# Remodelling a minibinder against a NifU domain protein

The target is the NIF system FeS cluster assembly NifU C-terminal domain-containing protein from Phycisphaerae.

Target sequence: MSKKQVESILEELRPAIQADGGDVHLVDITTDGVVQVRFEGECLRCPSRDMTLRSGIETTLRNRLQSITGVEEVNN

Starting binder: SNLSSSSRRFRHIIIAAYNTILDSFEREIDENGGSEELKRKVESLKRELKEKFGDDFPEIIERFERVLRRIQ

The two are predicted to dock like this:
Amino acid sequence: MSKKQVESILEELRPAIQADGGDVHLVDITTDGVVQVRFEGECLRCPSRDMTLRSGIETTLRNRLQSITGVEEVNN
Amino acid sequence: SNLSSSSRRFRHIIIAAYNTILDSFEREIDENGGSEELKRKVESLKRELKEKFGDDFPEIIERFERVLRRIQ
């Protein structure tokens, strides 16, 4: 389990996410390797944004960290 | 109709995601050389990009092809 590695990768992506009008925060990583994030910014619930943003983050994490199986948004 | 309009609006995250991955592939080639495993991984990810976004990111497709040439 490597929260620091996930945070580092998310930091690499945040300028691009912010340029698209959003932001992302790491919440936790499940024992099954699912990265839990919270999205902030404009239009958090736009279907096209959610699918595109999550796809970009998940693709990056899965390809750089073998233990990562997915990304999910948490709302608390 | 698919993800095409969202990829035009949210181009920055997709460009950053795939460039970051391609940077890591290039580092692996530099450090360890190419491999059949790496080649299959690069080809699979290029296919995924085309399936999700079509031809909306031709510069990224070209970069995938350059990386594949380094493995061969």

All structures and binding changes here are computed predictions, not laboratory measurements.

## The binder's first helix

R9->N versus the starting binder: a predicted tie. Arginine and asparagine both only graze target D20, so the positive charge seems to contribute little. The starting binder remains the template, the best design so far, on which each mutant is built. Residues belong to the binder unless marked as the target's.

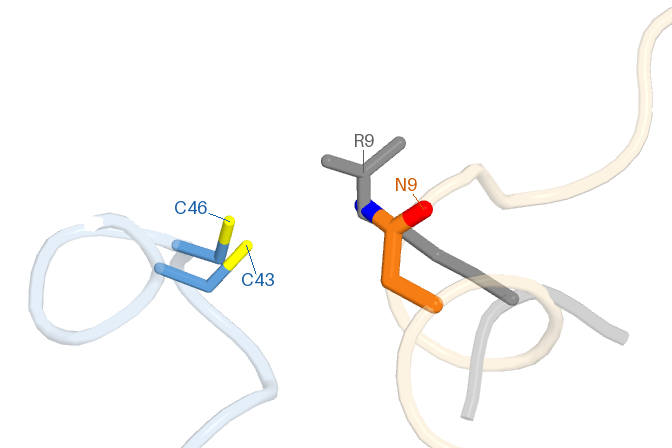
R9->N near target C43 and C46, with the old side chain gray, the new one orange and target residues blue. In every panel, a dashed line is a polar contact in that particular model; a bond that most other predictions lack is treated as absent in the text.

I14->M with F25->W: a probable improvement in modelled binding. Methionine keeps the isoleucine's contact with target T52, while tryptophan rests against target N63, which phenylalanine hardly reached. On the second helix, L45 picks up target T59. The larger ring may fill out the interface, but the two replacements cannot be credited separately. Both enter the template.

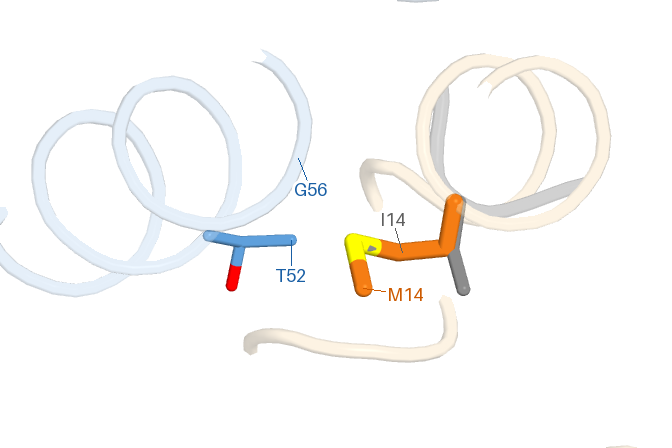
I14->M beside target T52 and G56.

When you put A17->Q into the template, predicted affinity falls sharply. A17 lies against target G56, where the absence of a side chain lets the helices approach closely. The mutant cannot be placed reliably, and I suspect that a long polar side chain has no room there.

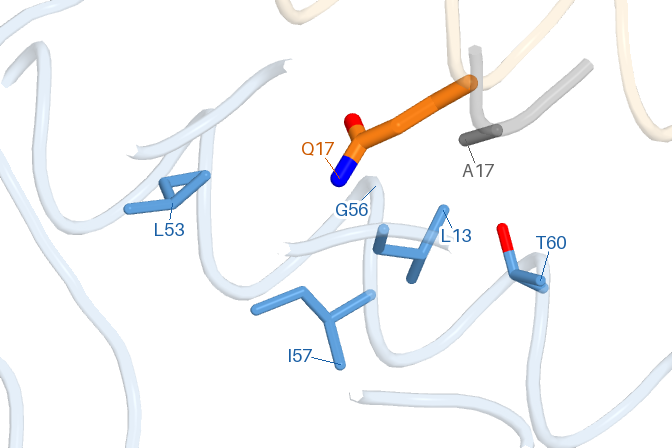
A17->Q among target L13, L53, G56, I57 and T60.

The predicted outcome for R11->Q, I13->M, I21->E and L45->I, against the template, is a large loss, with no dependable binding geometry. R11 was peripheral, but I13 met target L13, I17 and L53, I21 met target T59, T60 and N63, and L45 met target T59. Burying a charge at position 21 is a plausible cause, though not an isolated one.

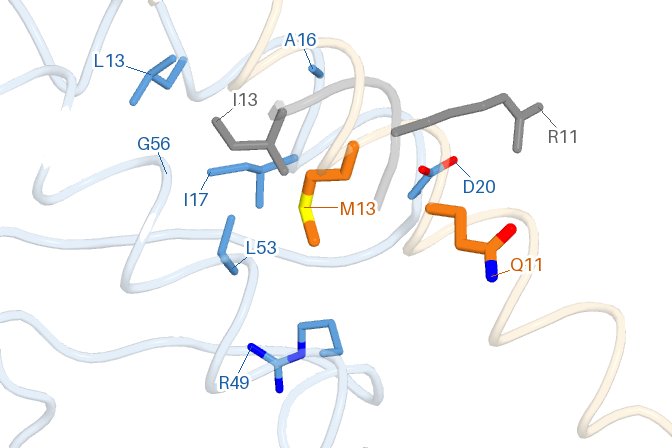
I13->M and R11->Q, with target residues including L13, I17, D20 and L53.

As a variant of the template, A17->M is predicted to be a weaker binder. Methionine keeps target G56 and reaches target L13 and L53, but H12 loses target A19 and D20, and I13 loses target L13. Even nonpolar bulk here appears to gain its contacts at its neighbours' expense.

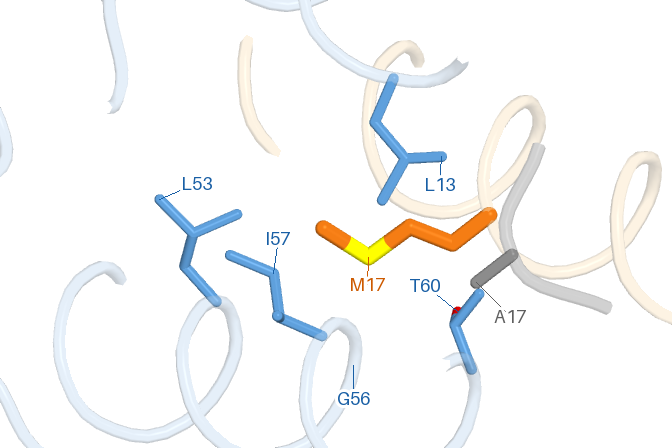
A17->M among target L13, L53, G56, I57 and T60.

## From target D20 to target R64

S6->T, R9->H, F10->Y and T20->E versus the template: a large predicted advantage to the template. T6 gains a hydrogen bond to target S48, Y10 adds target T52, and E20 forms a salt bridge with target R64. However, position 9 leaves target C43, I21 loses target T60, and W25 loses target N63. The new polar bonds may not repay the lost packing.

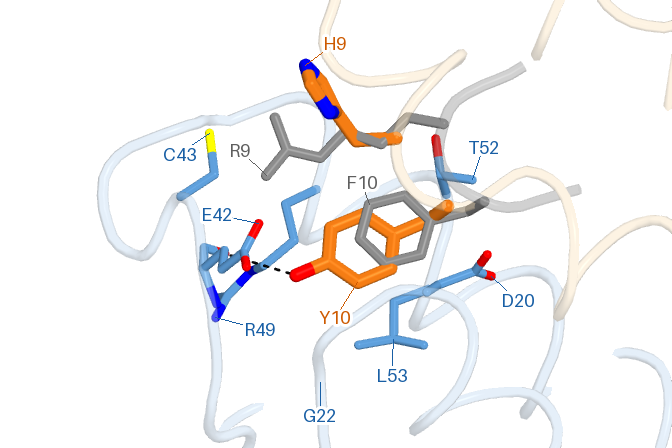
F10->Y and R9->H, with target residues including D20, C43, R49, T52 and L53.

T20->S on this target: a computed improvement. Threonine simply leaned on target R64, whereas serine hydrogen-bonds to target E12 and R64. Removing the methyl group probably frees the hydroxyl to face these charged partners. S20 joins M14 and W25 in the template.

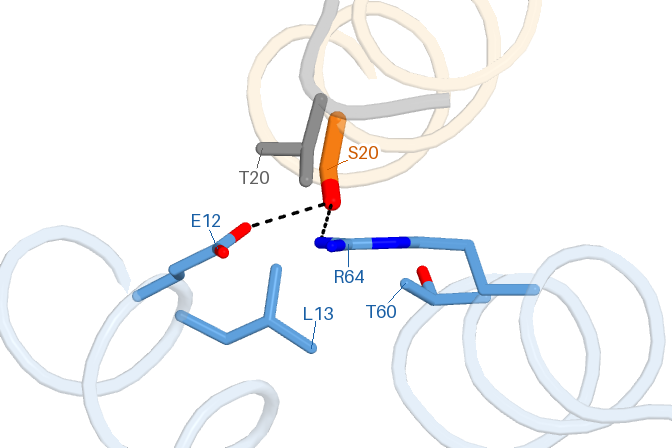
T20->S near target E12, L13, T60 and R64.

Put in H12->N, I13->V, A17->I and W25->E, and expected affinity drops steeply. In the template, H12, I13 and A17 touch target A16, I17 and G56 respectively, while W25 now only skims target N63. No credible complex emerges for the mutant, but a branched side chain at position 17 would fit the crowding suspected earlier.

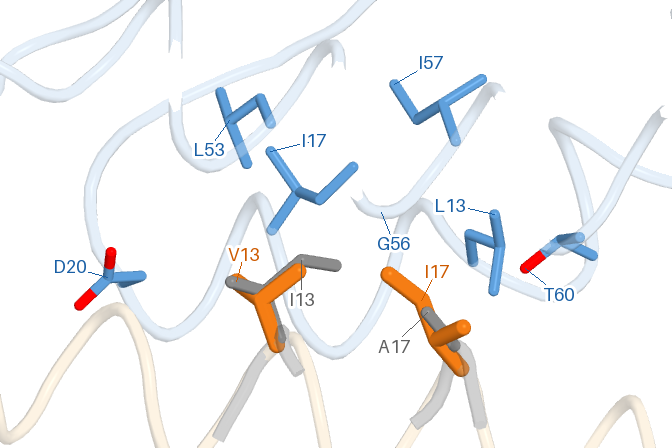
I13->V and A17->I, with target residues including L13, I17, L53 and G56.

For A16->W, Y18->L, I21->L and L45->F, the modelled result is a heavy loss relative to the template. Binder A16 and Y18 made only glancing contacts, while I21 and L45 converged on target N63. The new shapes may not fit, but the mutant's placement is too uncertain to say which matters.

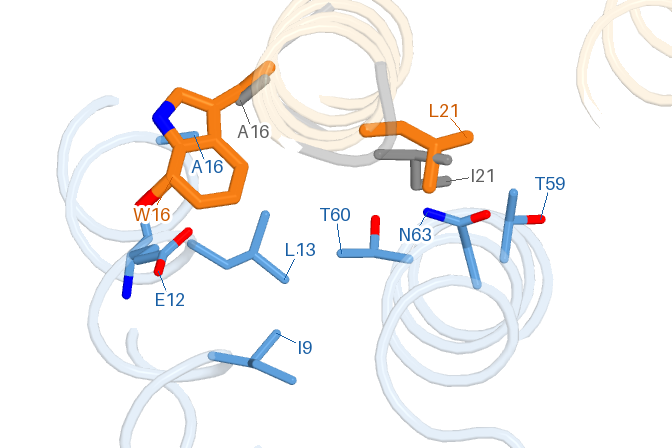
I21->L and A16->W, with target residues including L13, A16, T59, T60 and N63.

The mutant carrying R9->Y and F10->I is predicted to bind about as well as the template. Tyrosine gives up the arginine's hydrogen bond to the backbone of target D20, but stays against that residue and adds target C43. Isoleucine keeps target M51 and adds target S48. These exchanges may cancel, and neither replacement is kept.

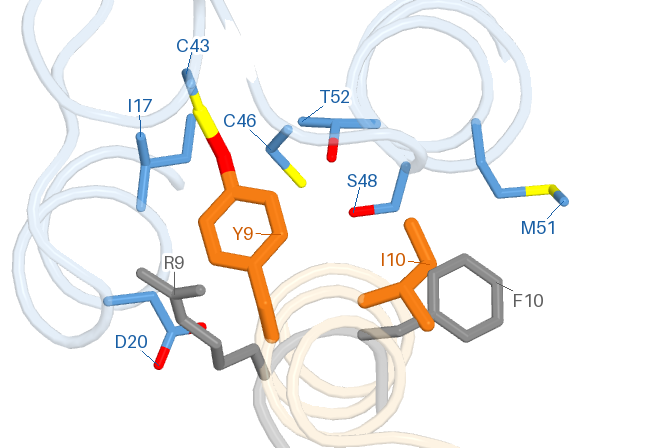
R9->Y and F10->I, with target residues including D20, C43, S48 and M51.

H12->M, I13->N, A16->V and I21->T versus the template: the predicted advantage lies heavily with the template. The mutant has no trustworthy docked position. I13 had covered target I17, and I21 target T59, T60 and N63, so making both polar probably removes useful hydrophobic surface.

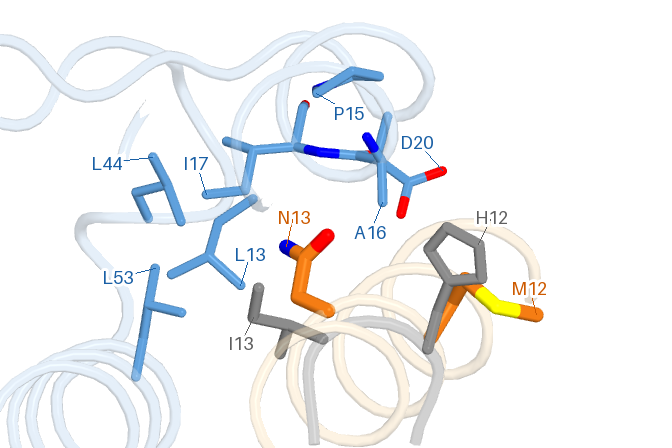
I13->N and H12->M, with target residues including L13, A16, I17 and L53.

## The second helix and the surface around target S55

K50->L: probably a wash for predicted binding. Neither lysine nor leucine makes lasting contact with the target from this second-helix position, so the added hydrophobic surface seems to have no partner. The template keeps K50.

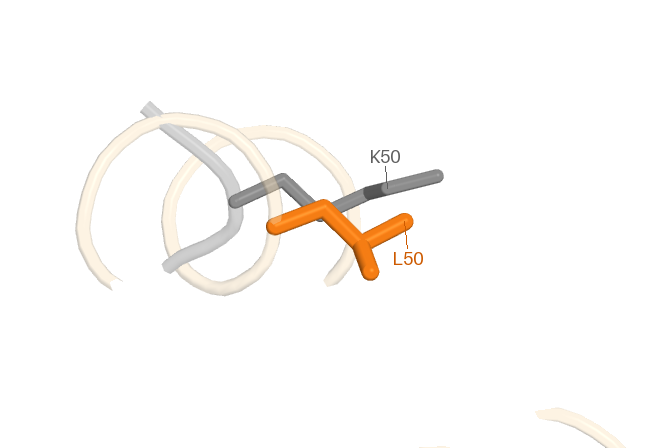
K50->L, with no target residue near enough to draw.

When Y18->K and W25->S go in, computed affinity falls a long way. Position 18 still brushes target S55 but no longer target T59, and position 25 loses its light touch on target N63, while F10 gains target S48. Such small changes hardly explain the drop. The aromatic rings may also shield the interface or support the binder's fold.

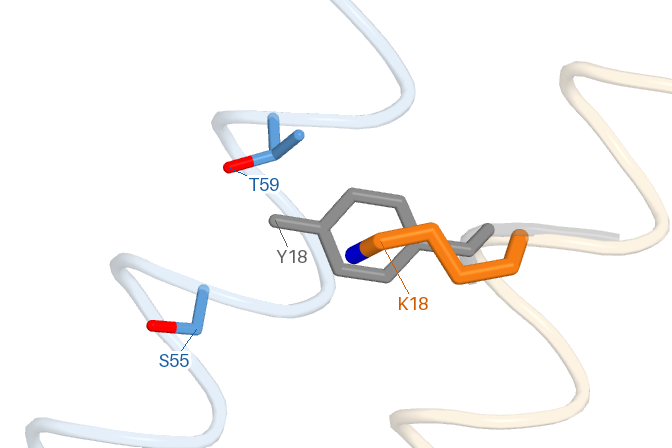
Y18->K beside target S55 and T59.

The expected outcome for H12->D, M14->I, A16->F and A17->M, compared with the template, is a large loss. F16 reaches target E12 and L13, and M17 adds target L13, but the binder shifts. D12 has no steady partner, I14 only grazes target T52, and S20 loses its hydrogen bonds to target E12 and R64. Bulk at positions 16 and 17 may be levering the helix out of place.

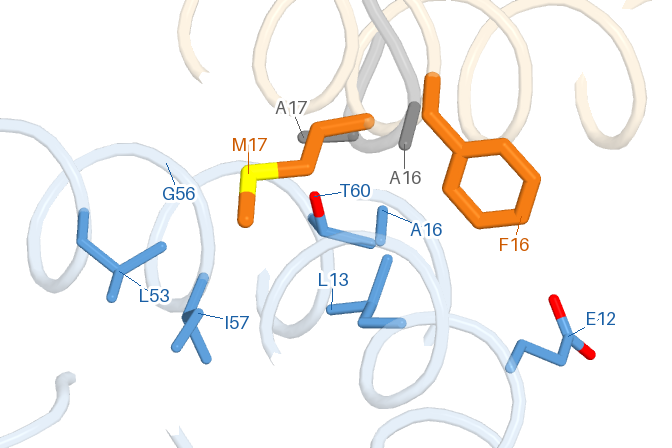
A17->M and A16->F, with target residues including E12, L13, A16 and G56.

With M14->I and I21->V, the mutant is modelled as about equal to the template. Position 14 moves from target S55 to target T52, and the shorter valine keeps only target N63. F10 trades target M51 for target D20, R49 and T52, perhaps compensating. These conservative nonpolar replacements appear tolerated together, but are not carried forward.

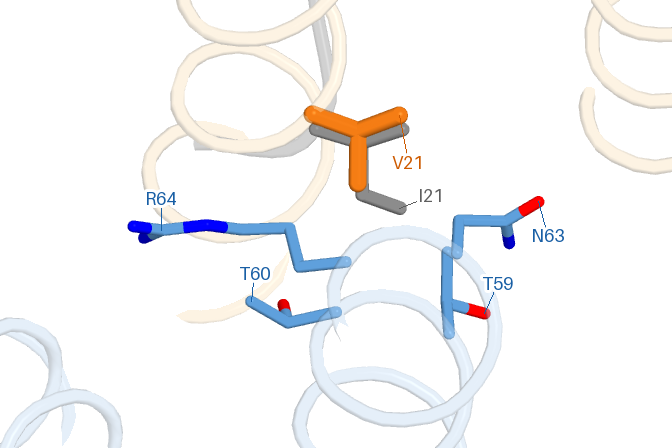
I21->V near target T59, T60, N63 and R64.

F10->W, M14->R, A16->S and K52->G versus the template: a wide predicted margin for the template. W10 leaves target M51 and spreads over target D20, G22, R49, T52 and L53, while R14 hydrogen-bonds to target T52. S16 stays marginal, G52 loses the lysine's faint contact with target S55, and F53 comes off target M51. A partly buried charge or a helix-loosening glycine could outweigh the new contacts.

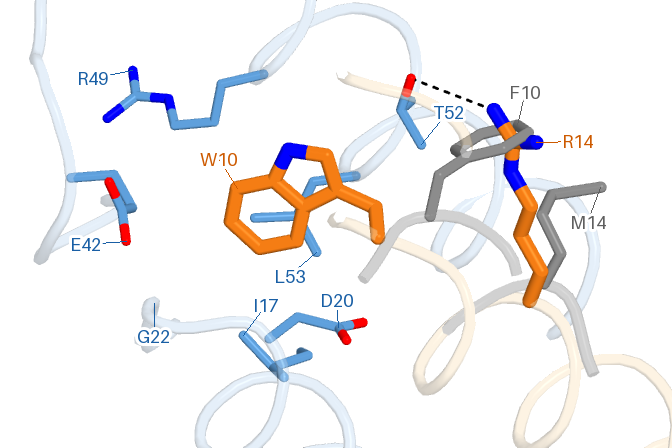
F10->W and M14->R, with target residues including D20, G22, R49, T52 and L53.

M14->K with Y18->S: a severe impairment in modelled binding. Lysine lies on target T52 instead of target S55, and serine loses the tyrosine's light contacts. F10 and F53 both leave target M51, although F10 and H12 gain contacts with target D20. This suggests that the stretch prefers substantial uncharged side chains, without separating the two replacements.

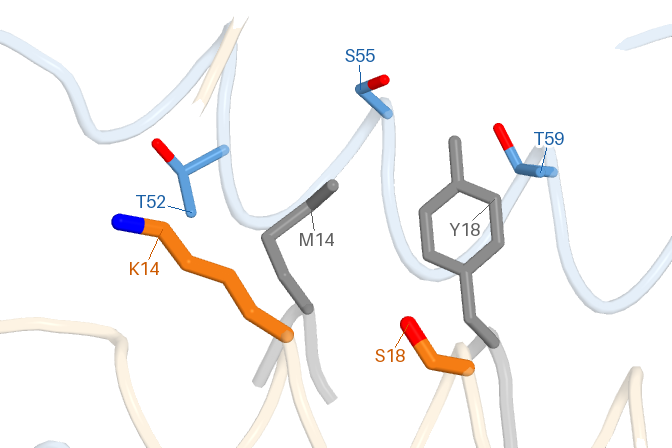
M14->K and Y18->S near target T52, S55 and T59.

## Target N63 and the patch around target I17

When you put L45->Q into the second helix, predicted affinity falls sharply. Glutamine keeps the leucine's contact with target N63 and even adds a hydrogen bond to it, so the contacts do not explain the loss. Perhaps the amide is costly to strip of water, or leucine helps hold the binder's helices together.

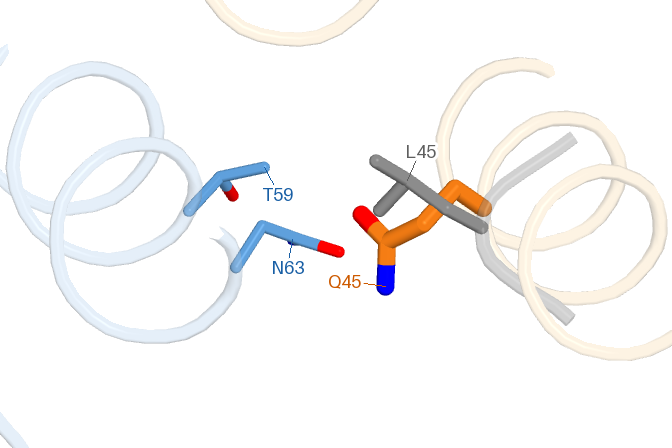
L45->Q beside target T59 and N63.

The predicted outcome for S6->H, R9->N, I13->F and A16->V, against the template, is a gain. Where S6 had no steady partner, histidine lies against target R45 and hydrogen-bonds to it. N9 maintains hydrogen bonding with target D20, and V16 firms up a glancing contact with target A16. I13 touched only target I17, whereas phenylalanine spans target L13, A16, I17, T52 and G56. That bridge between target helices is an attractive explanation, but no mutant isolates it. All four replacements are kept.

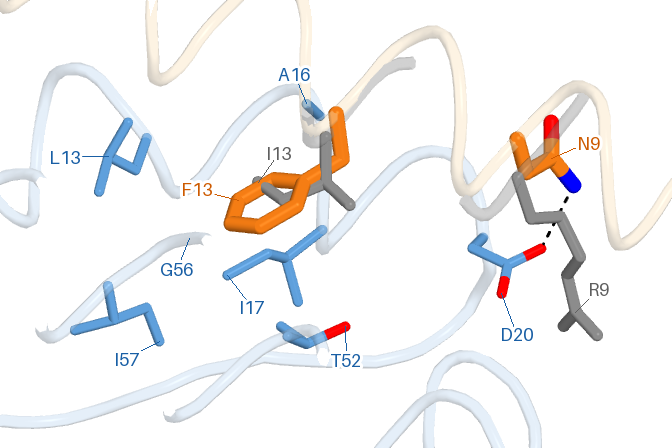
I13->F and R9->N, with target residues including L13, A16, I17, D20, T52 and G56.

## The whole interface

The best design carries S6->H, R9->N, I13->F, I14->M, A16->V, T20->S and F25->W. It is predicted to bind far better than the starting binder, with a confidently modelled interface.

Final binder: SNLSSHSRNFRHFMIVAYNSILDSWEREIDENGGSEELKRKVESLKRELKEKFGDDFPEIIERFERVLRRIQ

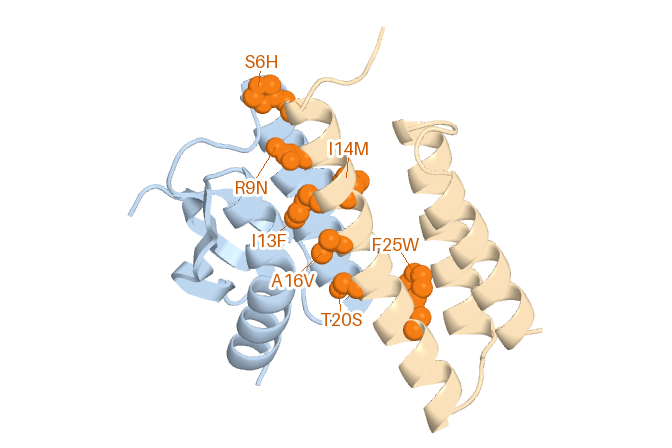
The final complex, with the target pale blue, the binder pale orange and side chains that differ from the start as orange spheres.

The predictions favor a largely nonpolar face on the first helix, with a small alanine at position 17 against target G56. Around it, aromatic F13 covers the patch at target L13 and I17, V16 and H12 meet target A16, M14 meets target S55, and aliphatic I21 lies across target T59, T60 and N63. F10 and F53 cover target M51, W25 rests on target N63, and L45 on target T59.

At the margins, the predictions favor hydrogen-bonding side chains: H6 for target R45, N9 for target D20, and S20 for target R64. Of these, only serine is shown to help on its own.

They argue most directly against enlarging A17 or turning L45 into a polar glutamine. Combined mutants also caution against polar replacements at positions 13 and 21, positive charge at 14, and loss of the rings at 18 and 25. Extra contacts are no guarantee of better predicted binding, particularly when neighbouring residues lose theirs.